Researcher: The target is the ribonuclease P protein component from Acidobacteriota, possibly just one domain of it: MRRRADFQRVYREGRKAVGRFVVVFAQTGEIGVRIGITASRRIGGAVVRNRARRRIRALVRQMEGTLANLHGEVVVNVRRGCAEAPWDLLVRDFAECLAKAVGRRGSPGG

The starting binder is a nanobody: QVQLVETGGGLVQPGGSLRLSCTASGFISESSLMTWYRQAPGKQRELVAVIISSIGLTNYTDSVRGRFTISRDNTKNMVYLQMNSLKPEDTAVYYCNVRNSDSWGQGTQVTVSS

A model of the two together, with the target as the first chain:
């Protein structure tokens, strides 16, 4: 099964939050947490995209213990500037987007 | 506009511990980003720790990871920074912030010295 098809389900059915350096999609589920990271060619060449993915993986690893309690699927789409963003700005941008996408807002359906 | 008041700083020997508190004067959602920053004399303010309690998210700058713990008491509208194994390089004025606001409190001084 292609990883694009897995991401498309979260894109269609999950909640979305747009930040300065990332877009975060999240969908609740019953089995642990799964996290995907994508980088389109629009953000730059292979070196830029790989750096952006590496920076997001590092951030996700640092938060992995906390993220395990989310139970669901998260897809992080990197935006232009992610590879070069000051680290503290990237941390704040990602954290705010994650909170918005996962949300504790009232959930009419589950 | 929410006011933030930092307390709990002081003089401590290397290896010691302090617990900083941040009290907010108004409503702050459990989904709001709250942060601790610090600024040493002659240096730029730097991120220390972040928390979003609604999803249990915390993160730390590398130099404090494993020694500092950020937490939030949503019932008291307070954020804490437990600082263990303090080192002289932790000496700074510590500030809390909400939602990356431009509004800063006076901070609380932490001095780690023998």
């Amino acid at each position: 099964m292609r990883r694009r098809a897995d991401f498309q389900r979260v894109y269609r059915e999950g909640r979305k939050a747009v930040g300065r350096f990332v877009v975060v999609f999240a969908q609740t589920g019953e089995i642990g947490v799964r996290i995907g990271i994508t980088a389109s060619r629009r953000i730059g060449g292979a070196v830029v995209r790989n750096r952006a993915r590496r920076r997001i993986r590092a951030l996700v690893r640092q938060m992995e213990g906390t993220l395990a309690n989310l139970h669901g699927e998260v897809v992080v789409n990197v935006r232009r500037g992610c590879a070069e963003a000051p680290w503290d700005l990237l941390v704040r941008d990602f954290a705010e987007c994650l909170a918005k996408a996962v949300g504790r807002r009232g959930s009419p359906g589950g | 506009q929410v006011q933030l008041v930092e307390t709990g700083g002081g003089l401590v020997q290397p290896g010691g511990s302090l617990r900083l508190s941040c009290t907010a004067s108004g409503f702050i959602s459990e989904s709001s980003l709250m942060t601790w920053y610090r600024q040493a004399p002659g240096k730029q303010r730097e991120l220390v720790a972040v928390i979003i309690s609604s999803i249990g998210l915390t993160n730390y700058t590398d130099s404090v990871r494993g020694r500092f713990t950020i937490s939030r008491d949503n019932t008291k509208n307070m954020v804490y920074l437990q600082m263990n194994s303090l080192k002289p390089e932790d000496t700074a004025v510590y500030y809390c912030n909400v939602r990356n606001s431009d509004s800063w409190g006076q901070g609380t001084q932490v001095t780690v010295s023998s």

How does it sit?

Modeller: All the structures and binding outcomes here are computed, not measured. Numbering is sequential along each chain, with no antibody scheme.

The nanobody lies against a largely helical surface. In CDR2, Val50, Ile52, Ile55 and Leu57 cover the target's Met63, Val91, Ala95, Leu98, Ala99 and Val102, while Gly56 and Asn59 hydrogen-bond to its Thr66 and Gln62. The binder's Leu33, Tyr37 and Asn100 gather around target Arg92, and framework Leu47 rests on target Asp88 and Val91.

Researcher: Does Thr58→Ser in CDR2 make a stronger binder?

Modeller: No, it is predicted to be weaker. Thr58 only grazes the target's Met63 and Thr66, yet the serine design has no reliable pose. Threonine's branched side chain may help hold the backbone in shape.

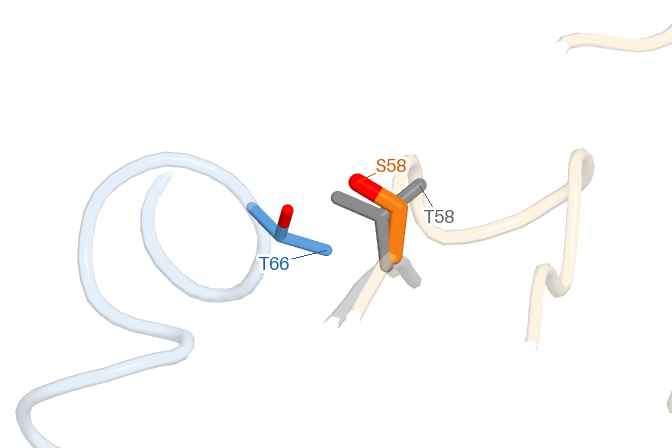
Thr58→Ser beside target Thr66, with the old side chain gray, the new one orange and target residues blue. Dashes in these pictures mark polar contacts in a single prediction; the text counts only contacts that most of the models share.

Researcher: Is Gly56→Asp, in the same loop, beneficial, detrimental or neutral?

Modeller: Neutral in the prediction, so glycine stays. Both residues hydrogen-bond to target Thr66 through the backbone, which needs no particular side chain.

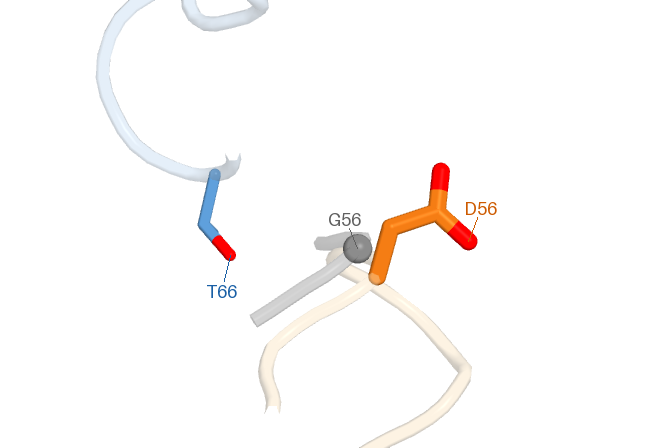
Gly56→Asp beside target Thr66.

Researcher: Does Leu57→Arg next door help or hurt?

Modeller: It hurts predicted binding badly. Leucine lies against the target's Met63 and Ala95, whereas arginine leaves the binder without a dependable placement. A long, charged side chain probably suits this greasy patch poorly.

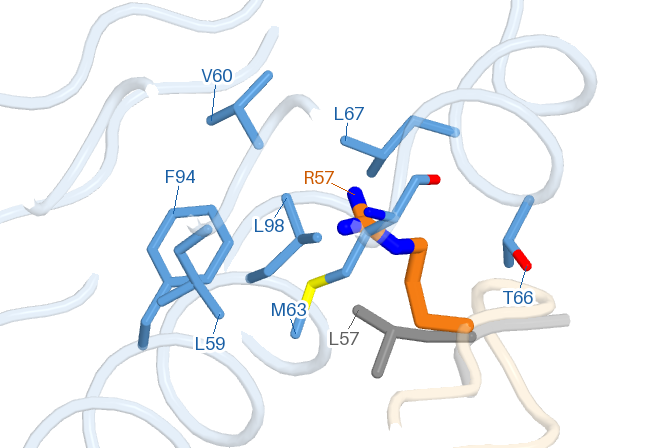
Leu57→Arg laid onto the earlier pose, near target Leu59, Met63, Thr66, Phe94 and Leu98.

Researcher: Does Ser29→Tyr in CDR1 make a better or a worse binder?

Modeller: A much worse one, as modelled. Ser29 has no consistent contact with the target, and the tyrosine design has no trustworthy pose. No lost contact explains this, though the bulky ring might disturb the loop.

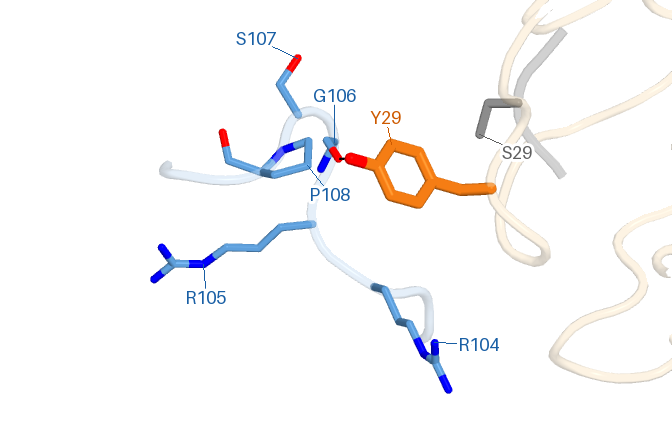
Ser29→Tyr near the target stretch from Arg104 to Pro108.

Researcher: Up, down or flat after Asn59→Val in CDR2?

Modeller: Predicted binding goes up, making this the best design so far. Asparagine hydrogen-bonds to target Gln62 and touches Met63; valine gives up that bond and packs against target Val91. Nonpolar contact seems worth more here than the hydrogen bond.

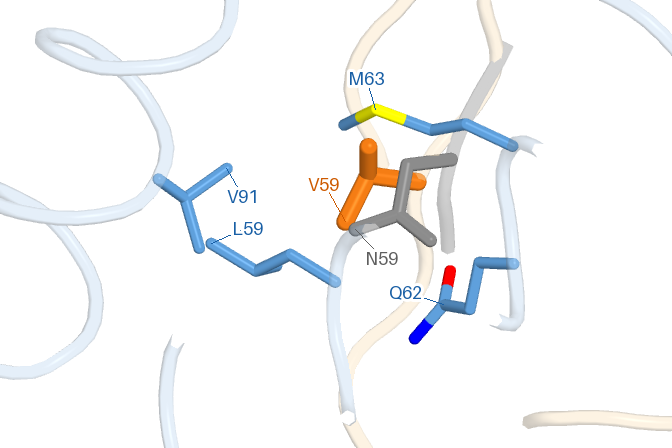
Asn59→Val among target Leu59, Gln62, Met63 and Val91.

Researcher: With Val59 carried forward, does Leu57→Ser bind more strongly?

Modeller: No, the prediction is weaker. Serine still touches target Met63 and adds a hydrogen bond to Thr66, but loses Ala95. Although the binder's Leu33 picks up Ala95, its Ile55 leaves target Ala99, and its Gly56 and Asn100 lose their hydrogen bonds. Together with the arginine result, this suggests position 57 needs hydrophobic bulk.

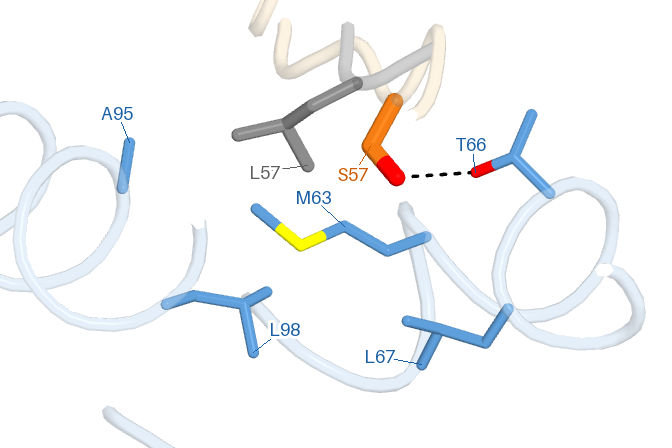
Leu57→Ser near target Met63, Thr66, Ala95 and Leu98.

Researcher: What label does Ser32→Asn in CDR1 get?

Modeller: Neutral for computed binding, and serine is kept. Neither side chain engages the target steadily, so this modest polar swap probably has little to act on.

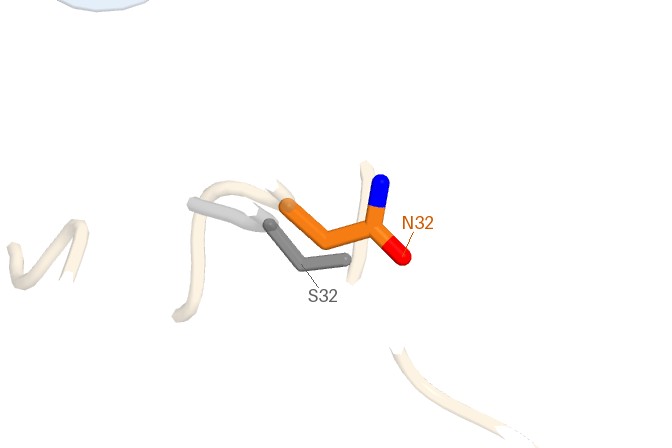
Ser32→Asn, with no target residue close enough to draw.

Researcher: Does Ile55→Val in CDR2 hurt or help?

Modeller: It is predicted to help, and becomes the best design so far. Isoleucine contacts the target's Leu98 and Ala99; valine keeps Ala99 and meets Val102 instead of Leu98. The binder's Leu57 now reaches Leu98, and its Asp62 hydrogen-bonds to target Gln62. The shorter side chain may let the loop settle more snugly.

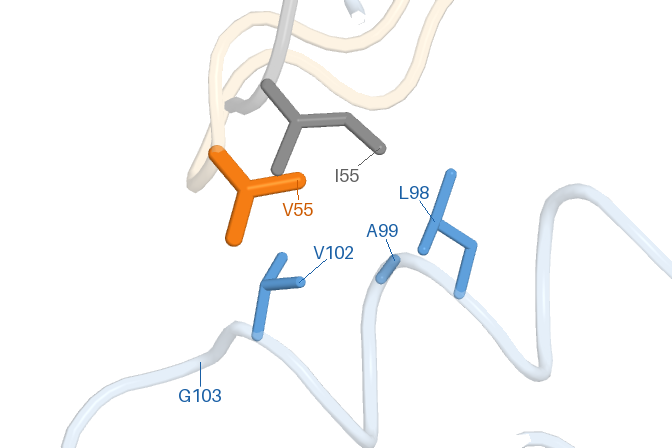
Ile55→Val near target Leu98, Ala99, Val102 and Gly103.

Researcher: Building on Val55 and Val59, is Val50→Ile better or worse?

Modeller: Worse, by prediction. Val50, in CDR2, only brushes the target's Val91 and Ala95, while isoleucine presses on Arg92. The extra carbon may crowd the interface more than it fills it.

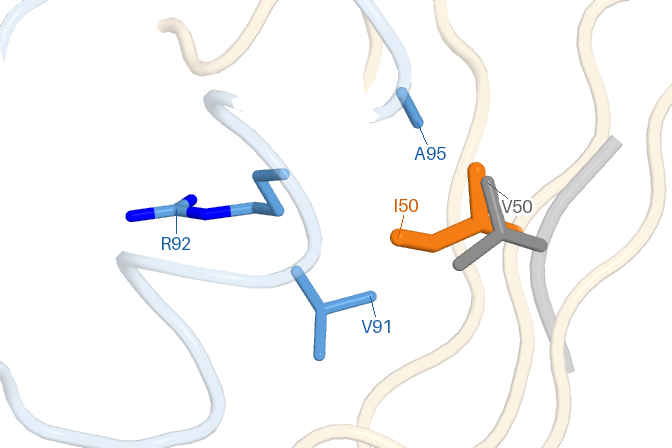
Val50→Ile near target Val91, Arg92 and Ala95.

Researcher: Which way does binding move with Thr58→Ser in this newer background?

Modeller: Sharply down in the model. Thr58 now bonds to target Thr66 through both backbone and side chain, and serine keeps only the backbone bond. Both have a hydroxyl, so threonine's methyl may be what steadies it in position.

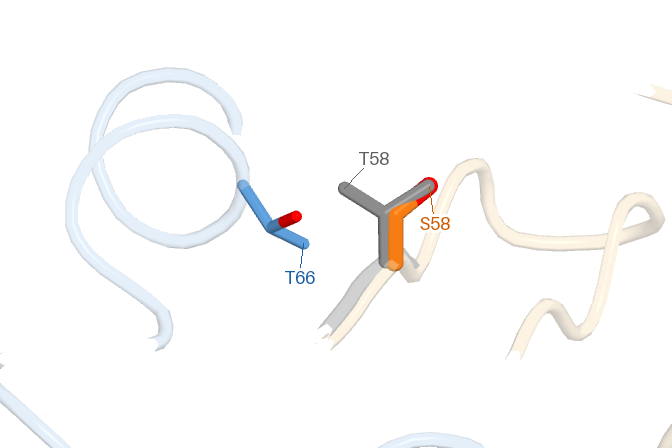
Thr58→Ser beside target Thr66.

Researcher: Is Val59→Ala stronger than the best design so far?

Modeller: No, it is expected to be weaker. Valine by now spans the target's Gln62, Met63 and Val91, but alanine reaches only Met63. The binder's Tyr60 gains a backbone hydrogen bond to target Gln62, which apparently cannot make up for the lost packing.

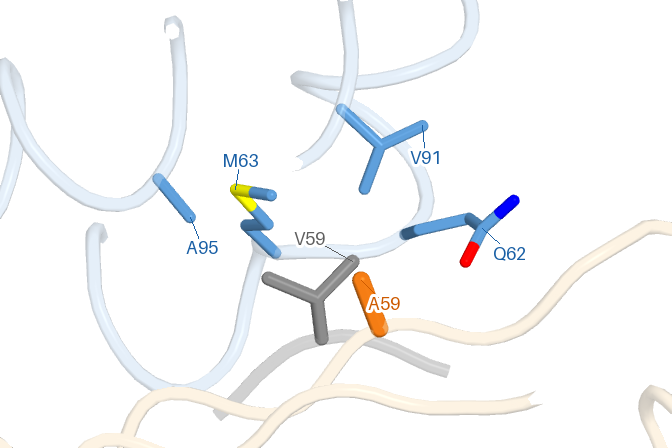
Val59→Ala among target Gln62, Met63, Val91 and Ala95.

Researcher: How would you classify Leu33→Val in CDR1?

Modeller: As strongly detrimental to predicted binding. Leucine lies against the target's Arg92 and Glu96, and with valine no convincing pose emerges. Those charged residues have carbon stems that a nonpolar group can rest on, and valine may be too short to reach them.

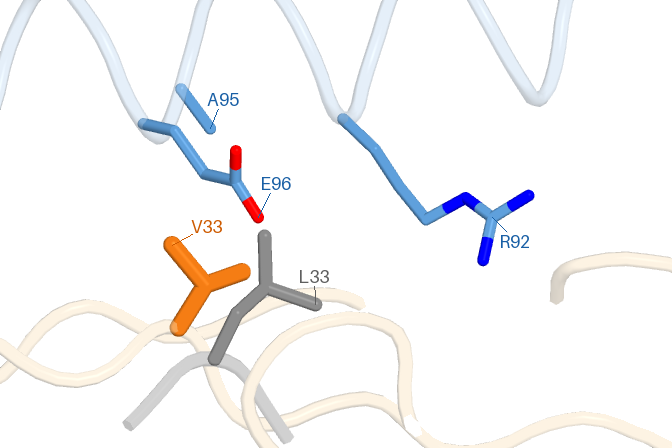
Leu33→Val near target Arg92, Ala95 and Glu96.

Researcher: Does Ile52→Val in CDR2 help or hurt?

Modeller: It hurts in the prediction. Isoleucine covers the target's Ala95, Glu96 and Ala99, and valine retains only Ala99. Alanines leave a low stretch of helix surface, which likely takes the longer side chain to fill.

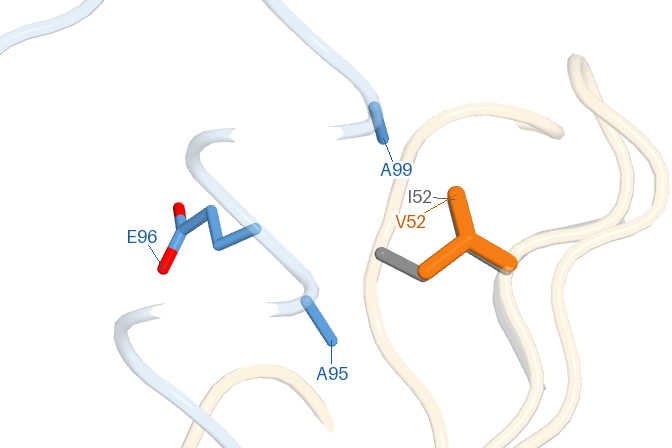
Ile52→Val near target Ala95, Glu96 and Ala99.

Researcher: Is the binder better or worse with Arg99→Phe in CDR3?

Modeller: Far worse, as computed. Arg99 has no stable target contact at this stage, yet the phenylalanine design cannot be placed with confidence. The contacts don't explain it, though a nonpolar ring may be a poor neighbour for the target's charged Arg92 and Glu96.

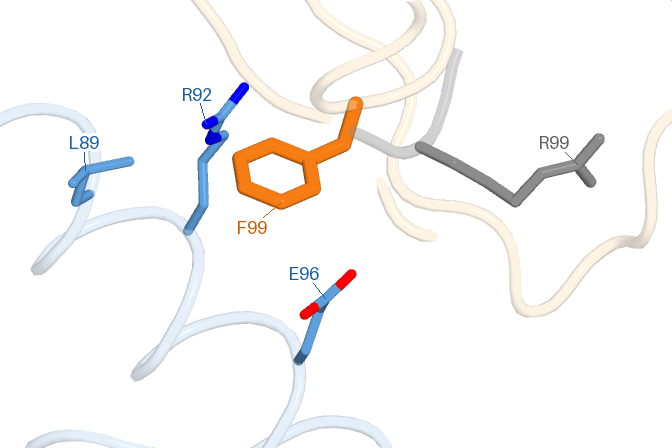
Arg99→Phe laid onto the earlier pose, near target Leu89, Arg92 and Glu96.

Researcher: Up, down or flat for Val59→Thr?

Modeller: Predicted binding is down. Threonine holds on to target Met63 but loses Gln62 and Val91. It has nearly valine's shape, with a hydroxyl replacing a methyl, so nonpolar character seems to matter here as well as size.

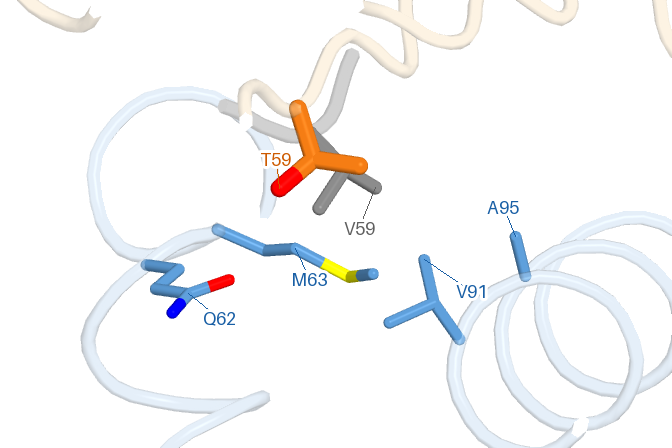
Val59→Thr among target Gln62, Met63, Val91 and Ala95.

Researcher: Does Leu33→Lys give a stronger binder?

Modeller: No, a far weaker one is predicted. Leucine's packing on the target's Arg92 and Glu96 gives way to an uncertain pose. Lysine could in principle pair with Glu96, but would also bring positive charge near Arg92. With valine faring badly too, the site seems to need both leucine's reach and its nonpolar tip.

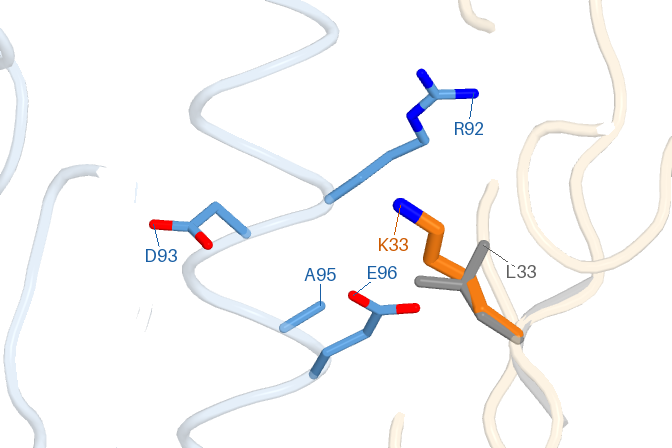
Leu33→Lys laid onto the earlier pose, near target Arg92, Asp93, Ala95 and Glu96.

Researcher: Which label fits Asn100→Gln in CDR3?

Modeller: Beneficial in the prediction, and it is now the best design so far. Asn100 by this point only skims target Arg92, and glutamine makes no lasting contact. The binder's Arg99 also comes close to Arg92, a like charge. These contacts don't account for the gain, which may come from a shift in the loop.

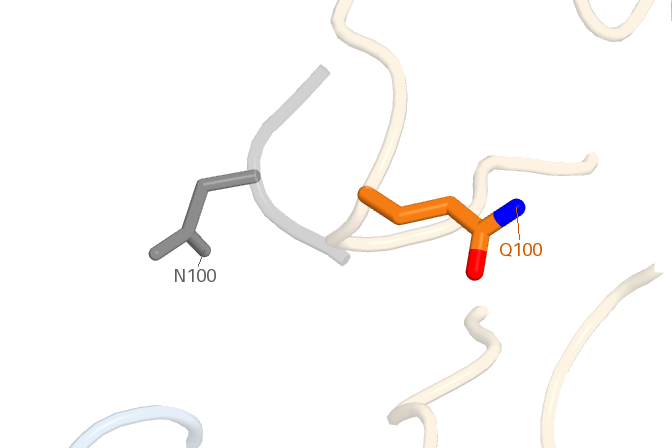
Asn100→Gln with the old binder laid onto the new pose and no target residue close enough to draw.

Researcher: With Gln100 included, does reverting with Val59→Asn help or hurt?

Modeller: It hurts modelled binding severely. Valine's contacts with the target's Gln62, Met63 and Val91 are replaced by a pose too uncertain to read. As with alanine and threonine, the likely cause is lost nonpolar packing.

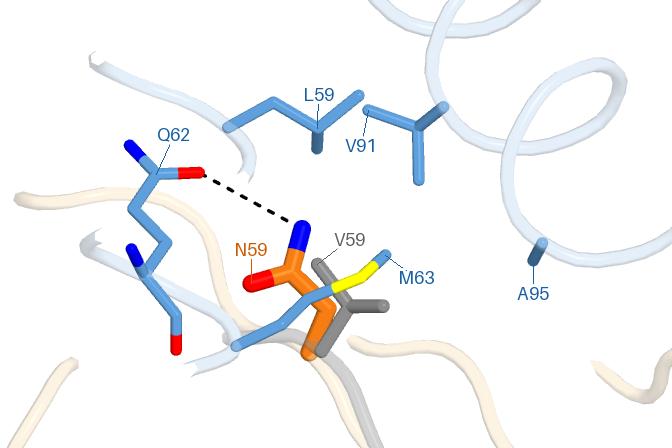
Val59→Asn among target Leu59, Gln62, Met63, Val91 and Ala95.

Researcher: Which design is best overall?

Modeller: The one carrying Ile55→Val/Asn59→Val/Asn100→Gln. It is predicted to bind far better than the starting design, with moderate confidence in the interface.

Its sequence is: QVQLVETGGGLVQPGGSLRLSCTASGFISESSLMTWYRQAPGKQRELVAVIISSVGLTVYTDSVRGRFTISRDNTKNMVYLQMNSLKPEDTAVYYCNVRQSDSWGQGTQVTVSS

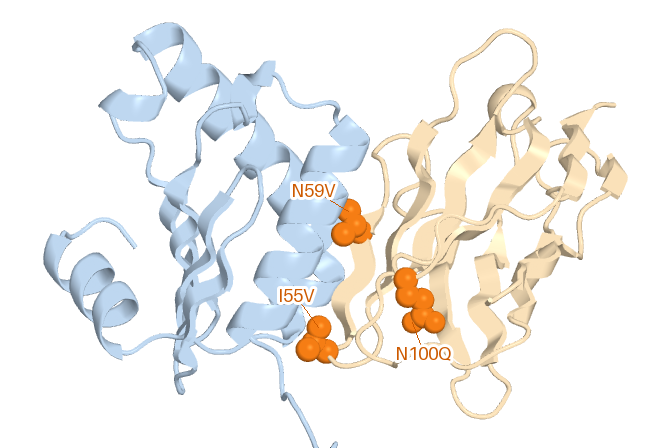
The final complex, with the target pale blue, the binder pale orange and the changed side chains as orange spheres.

Researcher: What does this target want from a binder?

Modeller: The predictions favor closely fitted nonpolar side chains over its helices. The binder's Leu57 spreads across target Met63, Thr66, Ala95, Leu98 and Ala99, and its Val59 covers Gln62, Met63 and Val91. Size is specific to each binder position: isoleucine at 52, valine at 50 and 55, and leucine at 33, against target Arg92 and Glu96.

Polar contacts border this core. Binder Thr58 hydrogen-bonds to target Thr66, and Tyr60 pairs its backbone with target Gln62. The binder's Asp62, Arg65 and Arg99 form salt bridges with the target's Arg61, Glu64 and Glu96, though both binder arginines also sit near like charges. Of these polar residues, only Thr58 and Arg99 are probed by edits. Glutamine is favored at 100 for unclear reasons.

The predictions argue against the shorter, polar or charged replacements tried at 33, 57 and 59, against shortening 52 or enlarging 50, and against serine at 58. They also disfavor tyrosine at 29 and phenylalanine at 99, so a residue without steady contacts is not necessarily free to change.